Designing a minibinder against an LLM class flavin-dependent oxidoreductase

The target is an LLM class flavin-dependent oxidoreductase from Actinomycetota.

Target sequence: MGSFKTEAIAFDSSDTSPVVREMDSLADRGDGLGWINIGPGLRDDQIERLPAPTMLGRWFSGRGPAVPMATWTPPRGASTGALPTIGVEHGAGPKALDRLGDAGAPLPAGWRKVQDHAKNGIVVQPAAGASHDEVLGWLLSACWALCPIEIEDHWLAEVHRPG

Starting binder sequence: RRVAYYLYQKLRGFVKGVTLIFPELAEETERLAGAAYDALMIEVESDPDADLEEVLRRFEEAASRIRSALADRALS

All structures here are computed rather than measured, as is every verdict on whether a change strengthens, weakens or preserves binding.

Would a candidate with Q to R at position 9 and D to R at position 38 be preferred over the starting design? Binder Q9 grazes target P65, V67, P68 and M69, while binder D38 hydrogen-bonds to the backbone of target W59. No; neither design is predicted to bind better, so the starting one stays. R9 hydrogen-bonds to the target backbone at V67 and P68, and R38 rests on target F60. Losses elsewhere, including the bond from binder Y6 to target L42, may cancel these gains.

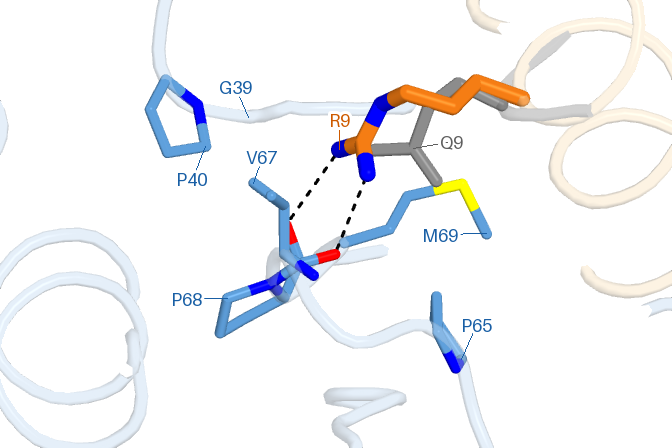
Q to R at position 9, with the old side chain gray, the new one orange, and target residues including P65, V67, P68 and M69 blue. Only one of the repeated predictions is pictured each time, with dashes for its possible hydrogen bonds; a bond that most other predictions lack is treated as absent in the text.

Which is predicted to bind more strongly, the starting design or a candidate with L to I at position 11 and D to S at position 38? Both original residues touch target W59. Neither; they look equivalent in the prediction, and the changes are dropped. I11 still lies against target W59, while S38 only brushes target M55. The backbone hydrogen bond made by binder D38 seems dispensable.

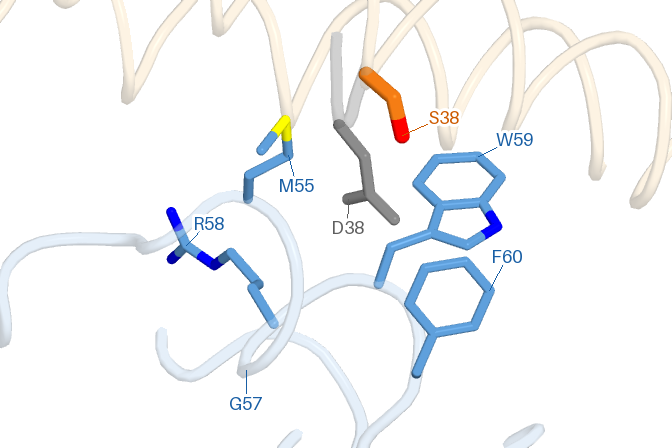
D to S at position 38, with target M55, R58, W59 and F60.

True or false: L to K at position 11 and G to A at position 17 would boost predicted affinity? Binder L11 rests on target W59, and binder G17 hardly reaches target W35 and T71. True, predicted affinity goes up, and this becomes the best design so far. The binder shifts its position: A17 meets target W35, and binder R12 settles against target P65 and M69 and bonds to the backbone of V67. Alanine favors a helix and its methyl may fill a small gap. K11 sits near the like charge of target R58, but it could contribute to the shift, so neither change earns sole credit.

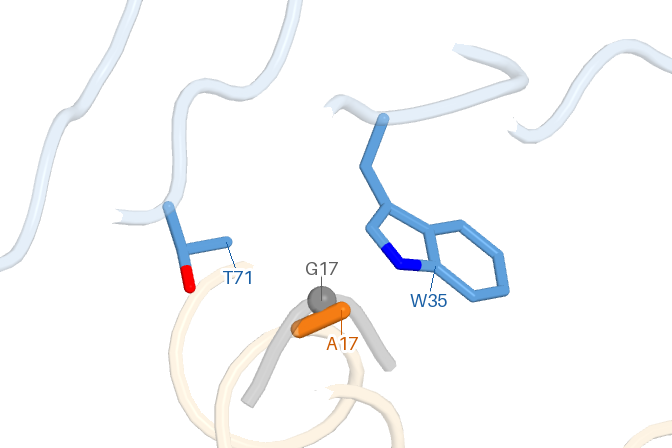
G to A at position 17, with target W35 and T71.

How do R to Y at position 12 and G to T at position 13 affect recognition of the target? Binder R12 touches target P65, V67 and M69 and forms a salt bridge with E89; binder G13 skims target W35, N37 and M69. Predicted recognition suffers greatly, and the candidate is discarded. It cannot be placed reliably on the target, so its contacts are unknown. Tyrosine cannot supply the salt bridge, and threonine may crowd a spot where the helix runs close to the target.

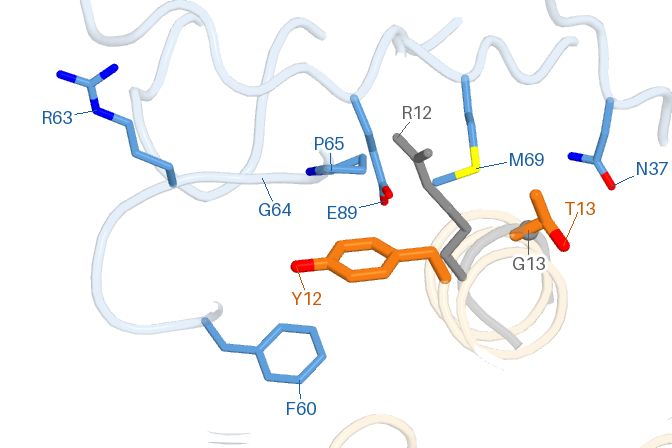
R to Y at position 12 and G to T at position 13, with target N37, P65, M69 and E89.

Would R to K at position 12 and S to N at position 64 be expected to leave the design binding any differently? Binder R12 engages target P65, V67, M69 and E89, while binder S64 lightly touches target G2 and S3. Yes, it is predicted to bind more weakly, and neither change is kept. N64 gains contact with target S3 and the backbone of F4. K12 retains only the salt bridge to target E89, which suggests that charge alone cannot replace arginine's broad, hydrogen-bonding tip.

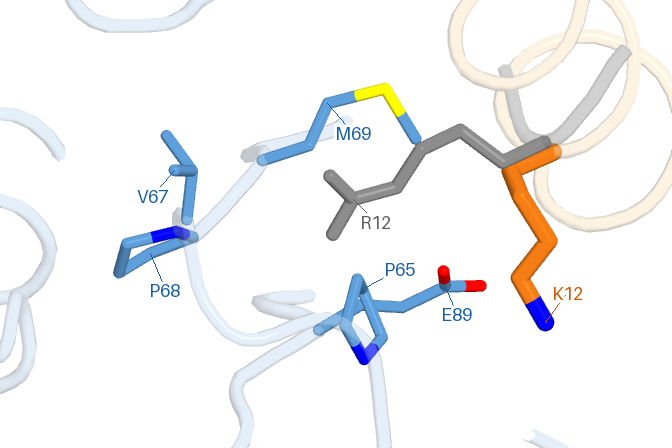
R to K at position 12, with target P65, V67, M69 and E89.

Would Y to L at position 8 with L to V at position 20 be preferred over the best design so far? Binder Y8 lies on target P53 and P65, and binder L20 on target T71, T73 and V123. No, the best design so far is predicted to bind better and stays. L8 moves to target M55 and L56, and V20 to target T85. Aromatic rings stack well on prolines, and valine has less reach than leucine, so either change could be costly.

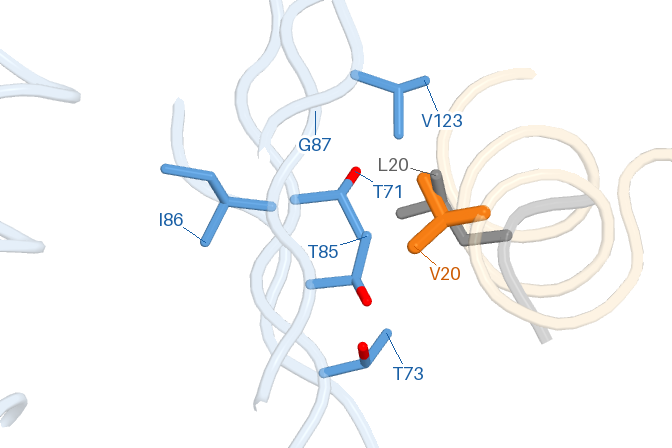
L to V at position 20, with target T71, T73, T85 and V123.

How does Y to L at position 6 with Y to F at position 37 rank against the best design so far? Binder Y6 leans on target I47, and binder Y37 grazes target P53 and R58. The best design so far is predicted to bind more strongly and is retained. L6 only brushes target E158, F37 finds no lasting partner, and binder Y5 and Q9 lose target L42 and M69, respectively. The ring at position 6 may help seat this end of the first helix.

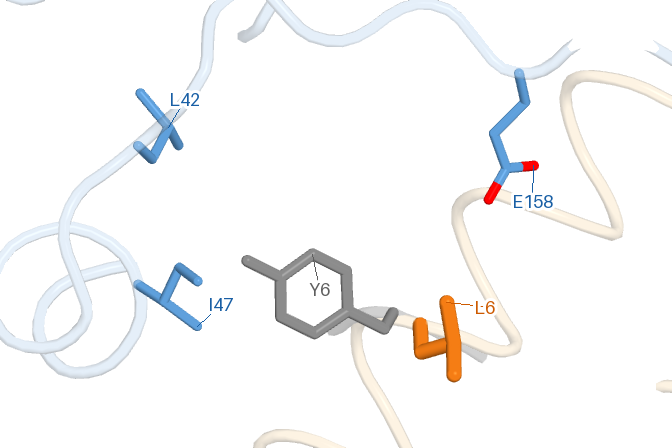
Y to L at position 6, with target L42, I47 and E158.

True or false: K to E at position 10 and E to R at position 30 would raise computed affinity? Binder K10 forms a salt bridge with target E158, whereas binder E30 has no regular partner on the target. False; predicted affinity falls sharply, and both changes are dropped. E10 now puts a negative charge beside target E158, and R30 scarcely meets target N120. Repulsion between the glutamates is the likeliest cause.

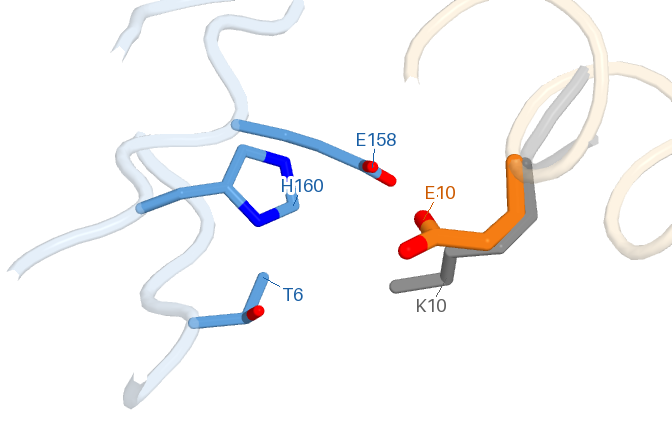
K to E at position 10, with target T6, E158 and H160.

What happens to recognition with A to I at position 17 and A to L at position 71? Binder A17 sits on target W35, and binder A71 makes no persistent target contact. Modelled recognition suffers, so the alanines stay. I17 still touches target W35 and L71 finds no partner, but binder F14 loses target W35, and binder L20 and I21 lose target T73. The branched isoleucine may prop its neighbors away from the surface.

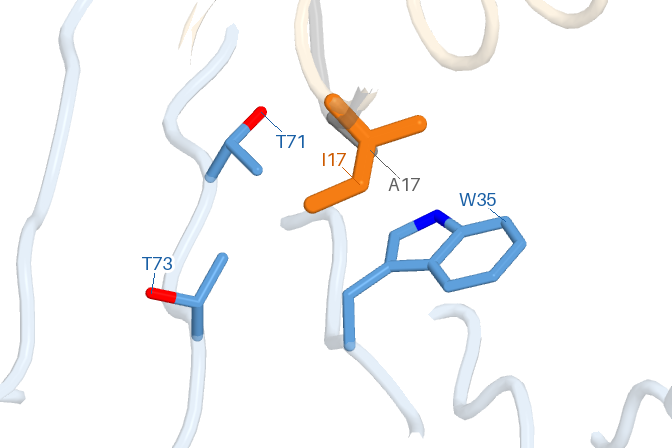
A to I at position 17, with target W35, T71 and T73.

Would A to L at position 17 and E to F at position 60 make any difference to modelled binding? Binder A17 contacts target W35, and binder E60 hydrogen-bonds to target T6. Yes, binding is predicted to be far weaker, and the candidate is set aside. No dependable bound arrangement emerges. Crowding at position 17 would agree with the isoleucine result, although the bulky F60 may share the blame.

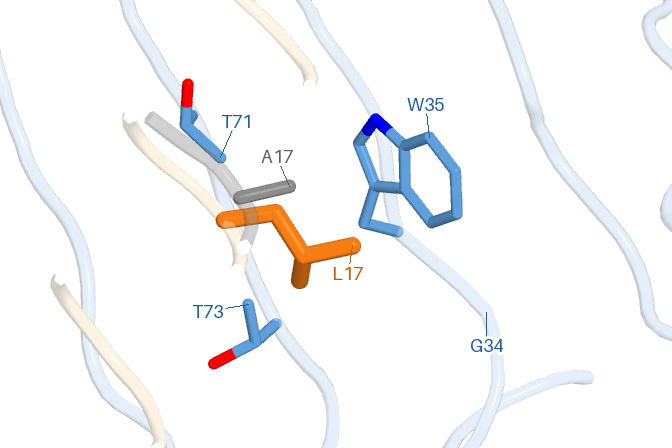
A to L at position 17, with target G34, W35, T71 and T73.

Would K to M at both positions 10 and 16 be preferred for engaging the target? Binder K10 pairs with target E158, while binder K16 rests on target T71 and bonds to the backbone of N120. Yes, this candidate is predicted to bind better and becomes the best design so far. M10 lies against target T6, M16 against target T71 and E89, and binder L20 also reaches target T85. Flexible, uncharged side chains may fit these strands with a smaller cost for shedding water. The salt bridge at position 10 appears unnecessary.

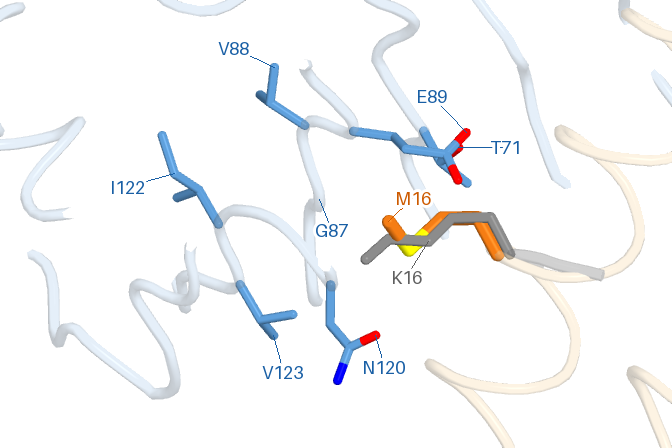
K to M at position 16, with target T71, G87, E89 and N120.

Which is expected to bind more strongly, the best design so far or a candidate with M to R at position 10 and R to Y at position 12? Binder M10 touches target T6, and binder R12 holds target P65, V67, M69 and E89. The best design so far is predicted to be much stronger and stays. R10 restores a salt bridge to target E158. Y12 lies against target G64, P65 and E89, but lacks arginine's salt bridge and backbone hydrogen bonds, a loss that probably outweighs any gain at position 10.

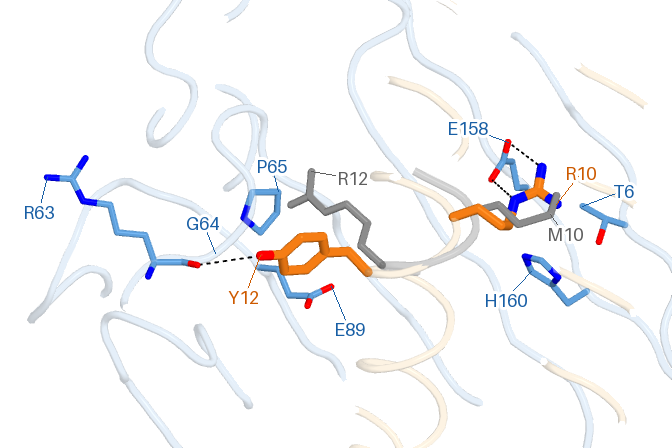
R to Y at position 12 and M to R at position 10, with target T6, P65, E89 and E158.

True or false: Y to I at position 6 and Y to K at position 8 would boost predicted affinity? Binder Y6 covers target I47, and binder Y8 covers target P53 and P65. False; computed affinity goes down, and the tyrosines remain. Neither new side chain keeps a steady hold on the target. As with the earlier leucines at these positions, the likely cost is losing broad rings that reach nonpolar patches.

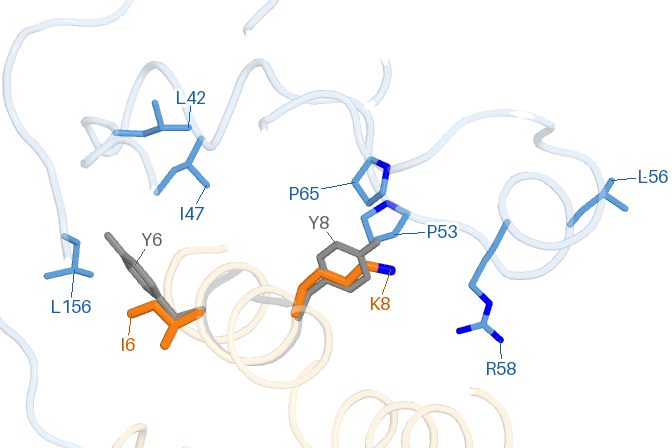
Y to K at position 8 and Y to I at position 6, with target I47, P53 and P65.

What is the effect on recognition of E to L at position 60 and S to A at position 68? Binder E60 lies along target F4, K5 and T6 and hydrogen-bonds to T6, while binder S68 grazes target G2. Predicted recognition improves, making this the best design so far. L60 keeps only target F4, A68 has no stable target contact, and binder R1 gains target A52. The contacts alone do not explain the improvement. Leucine may suit the aromatic ring better than a charged residue does, and alanine may steady the third helix.

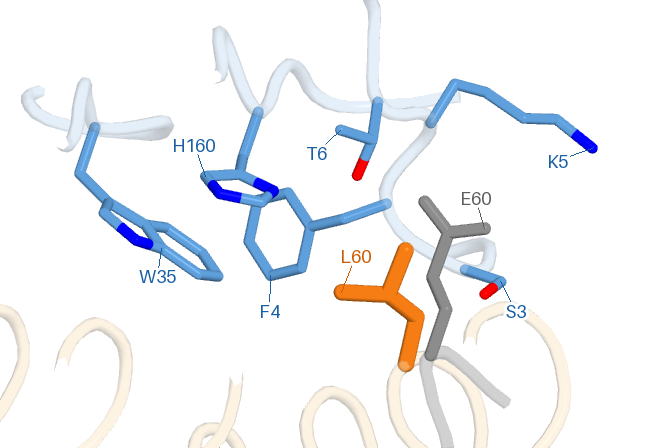
E to L at position 60, with target F4, K5 and T6.

Would M to S at position 10 and L to P at position 60 be predicted to leave the design binding any differently? Binder M10 now only skims target T6, E158 and H160, and binder L60 rests on target F4. Yes, it is expected to bind far more weakly, and neither change is kept. The candidate has no trustworthy placement on the target. Proline probably disrupts the third helix, and serine may make the first less stable.

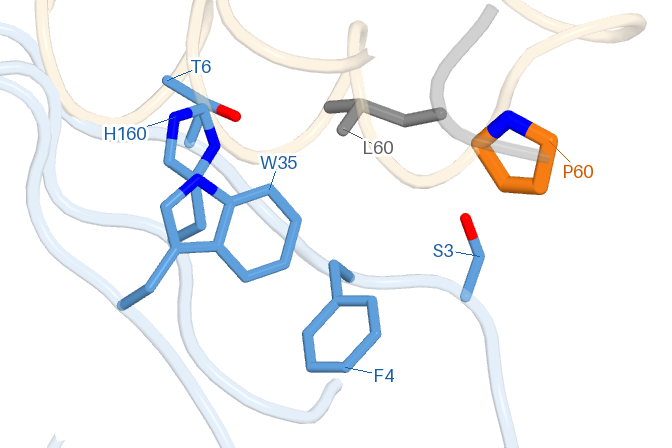
L to P at position 60, overlaid on the earlier design's pose, with target S3, F4 and T6.

Would R to H at position 12 with F to V at position 14 be preferred over the best design so far? Binder R12 still engages target P65, V67, M69 and E89, and binder F14 leans on target W35. No, the best design so far is predicted to bind far better and stays. The modelled complex is too uncertain to show new contacts. Histidine is short and mostly neutral, so it probably cannot stand in for arginine, and valine may fall short of the target's tryptophan.

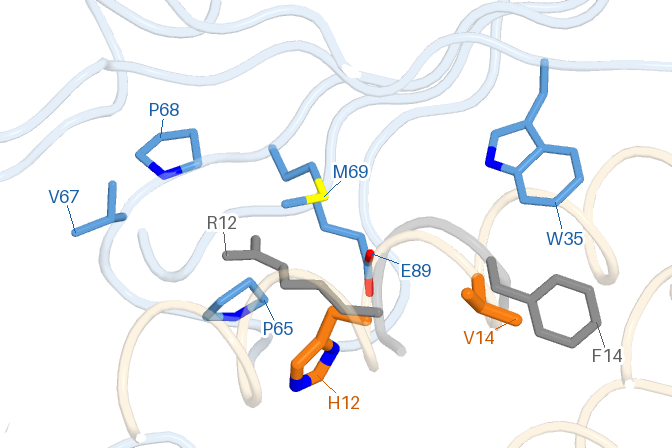
R to H at position 12 and F to V at position 14, with target W35, P65, M69 and E89.

How does Y to R at position 6 with R to F at position 67 rank against the best design so far? Binder Y6 touches target I47, and binder R67 touches target F4. The best design so far has the stronger predicted binding and is kept. R6 trades target I47 for a salt bridge with E158, while F67 stays on target F4. Binder L60 and A68 gain target T6 and G2, respectively. Losing the tyrosine is again a plausible cause, though it is never changed alone.

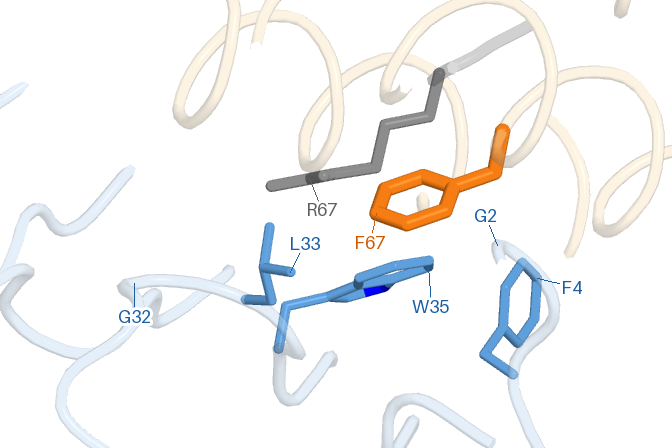
R to F at position 67, with target G2, F4, L33 and W35.

The best design overall carries K to M at positions 10 and 16, L to K at position 11, G to A at position 17, E to L at position 60 and S to A at position 68. It is predicted to bind far better than the starting design, and its interface is modelled with confidence.

Final sequence: RRVAYYLYQMKRGFVMAVTLIFPELAEETERLAGAAYDALMIEVESDPDADLEEVLRRFLEAASRIRAALADRALS

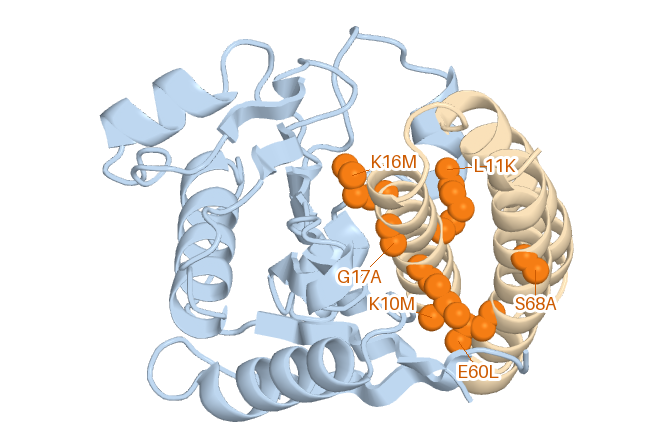
The whole final complex, with the target pale blue, the binder pale orange and the side chains that differ from the start as orange spheres.

What does this target want from a binder? The predictions favor an interface carried mainly by the first helix, with arginine at position 12 pairing with target E89, bonding to the backbone of V67 and lying against P65 and M69. They favor tyrosines at positions 6 and 8, for target I47 and for target P53 and P65, respectively. At target W35 they favor binder F14 and a small alanine at position 17, with binder M16 and L20 covering the strands around target T71 and G87. Methionine suits position 10, and on the third helix binder L60, S64 and R67 gather around target F4.

The predictions argue against replacing binder R12, even with lysine, and against removing the rings at positions 6, 8 and 14. They also disfavor bulk at position 17 and perhaps 13, a shorter side chain at position 20, a negative charge at position 10 beside target E158, and proline at position 60. Because the changes come in pairs, each preference is an inference, best supported at positions 6, 12 and 17, where several candidates agree.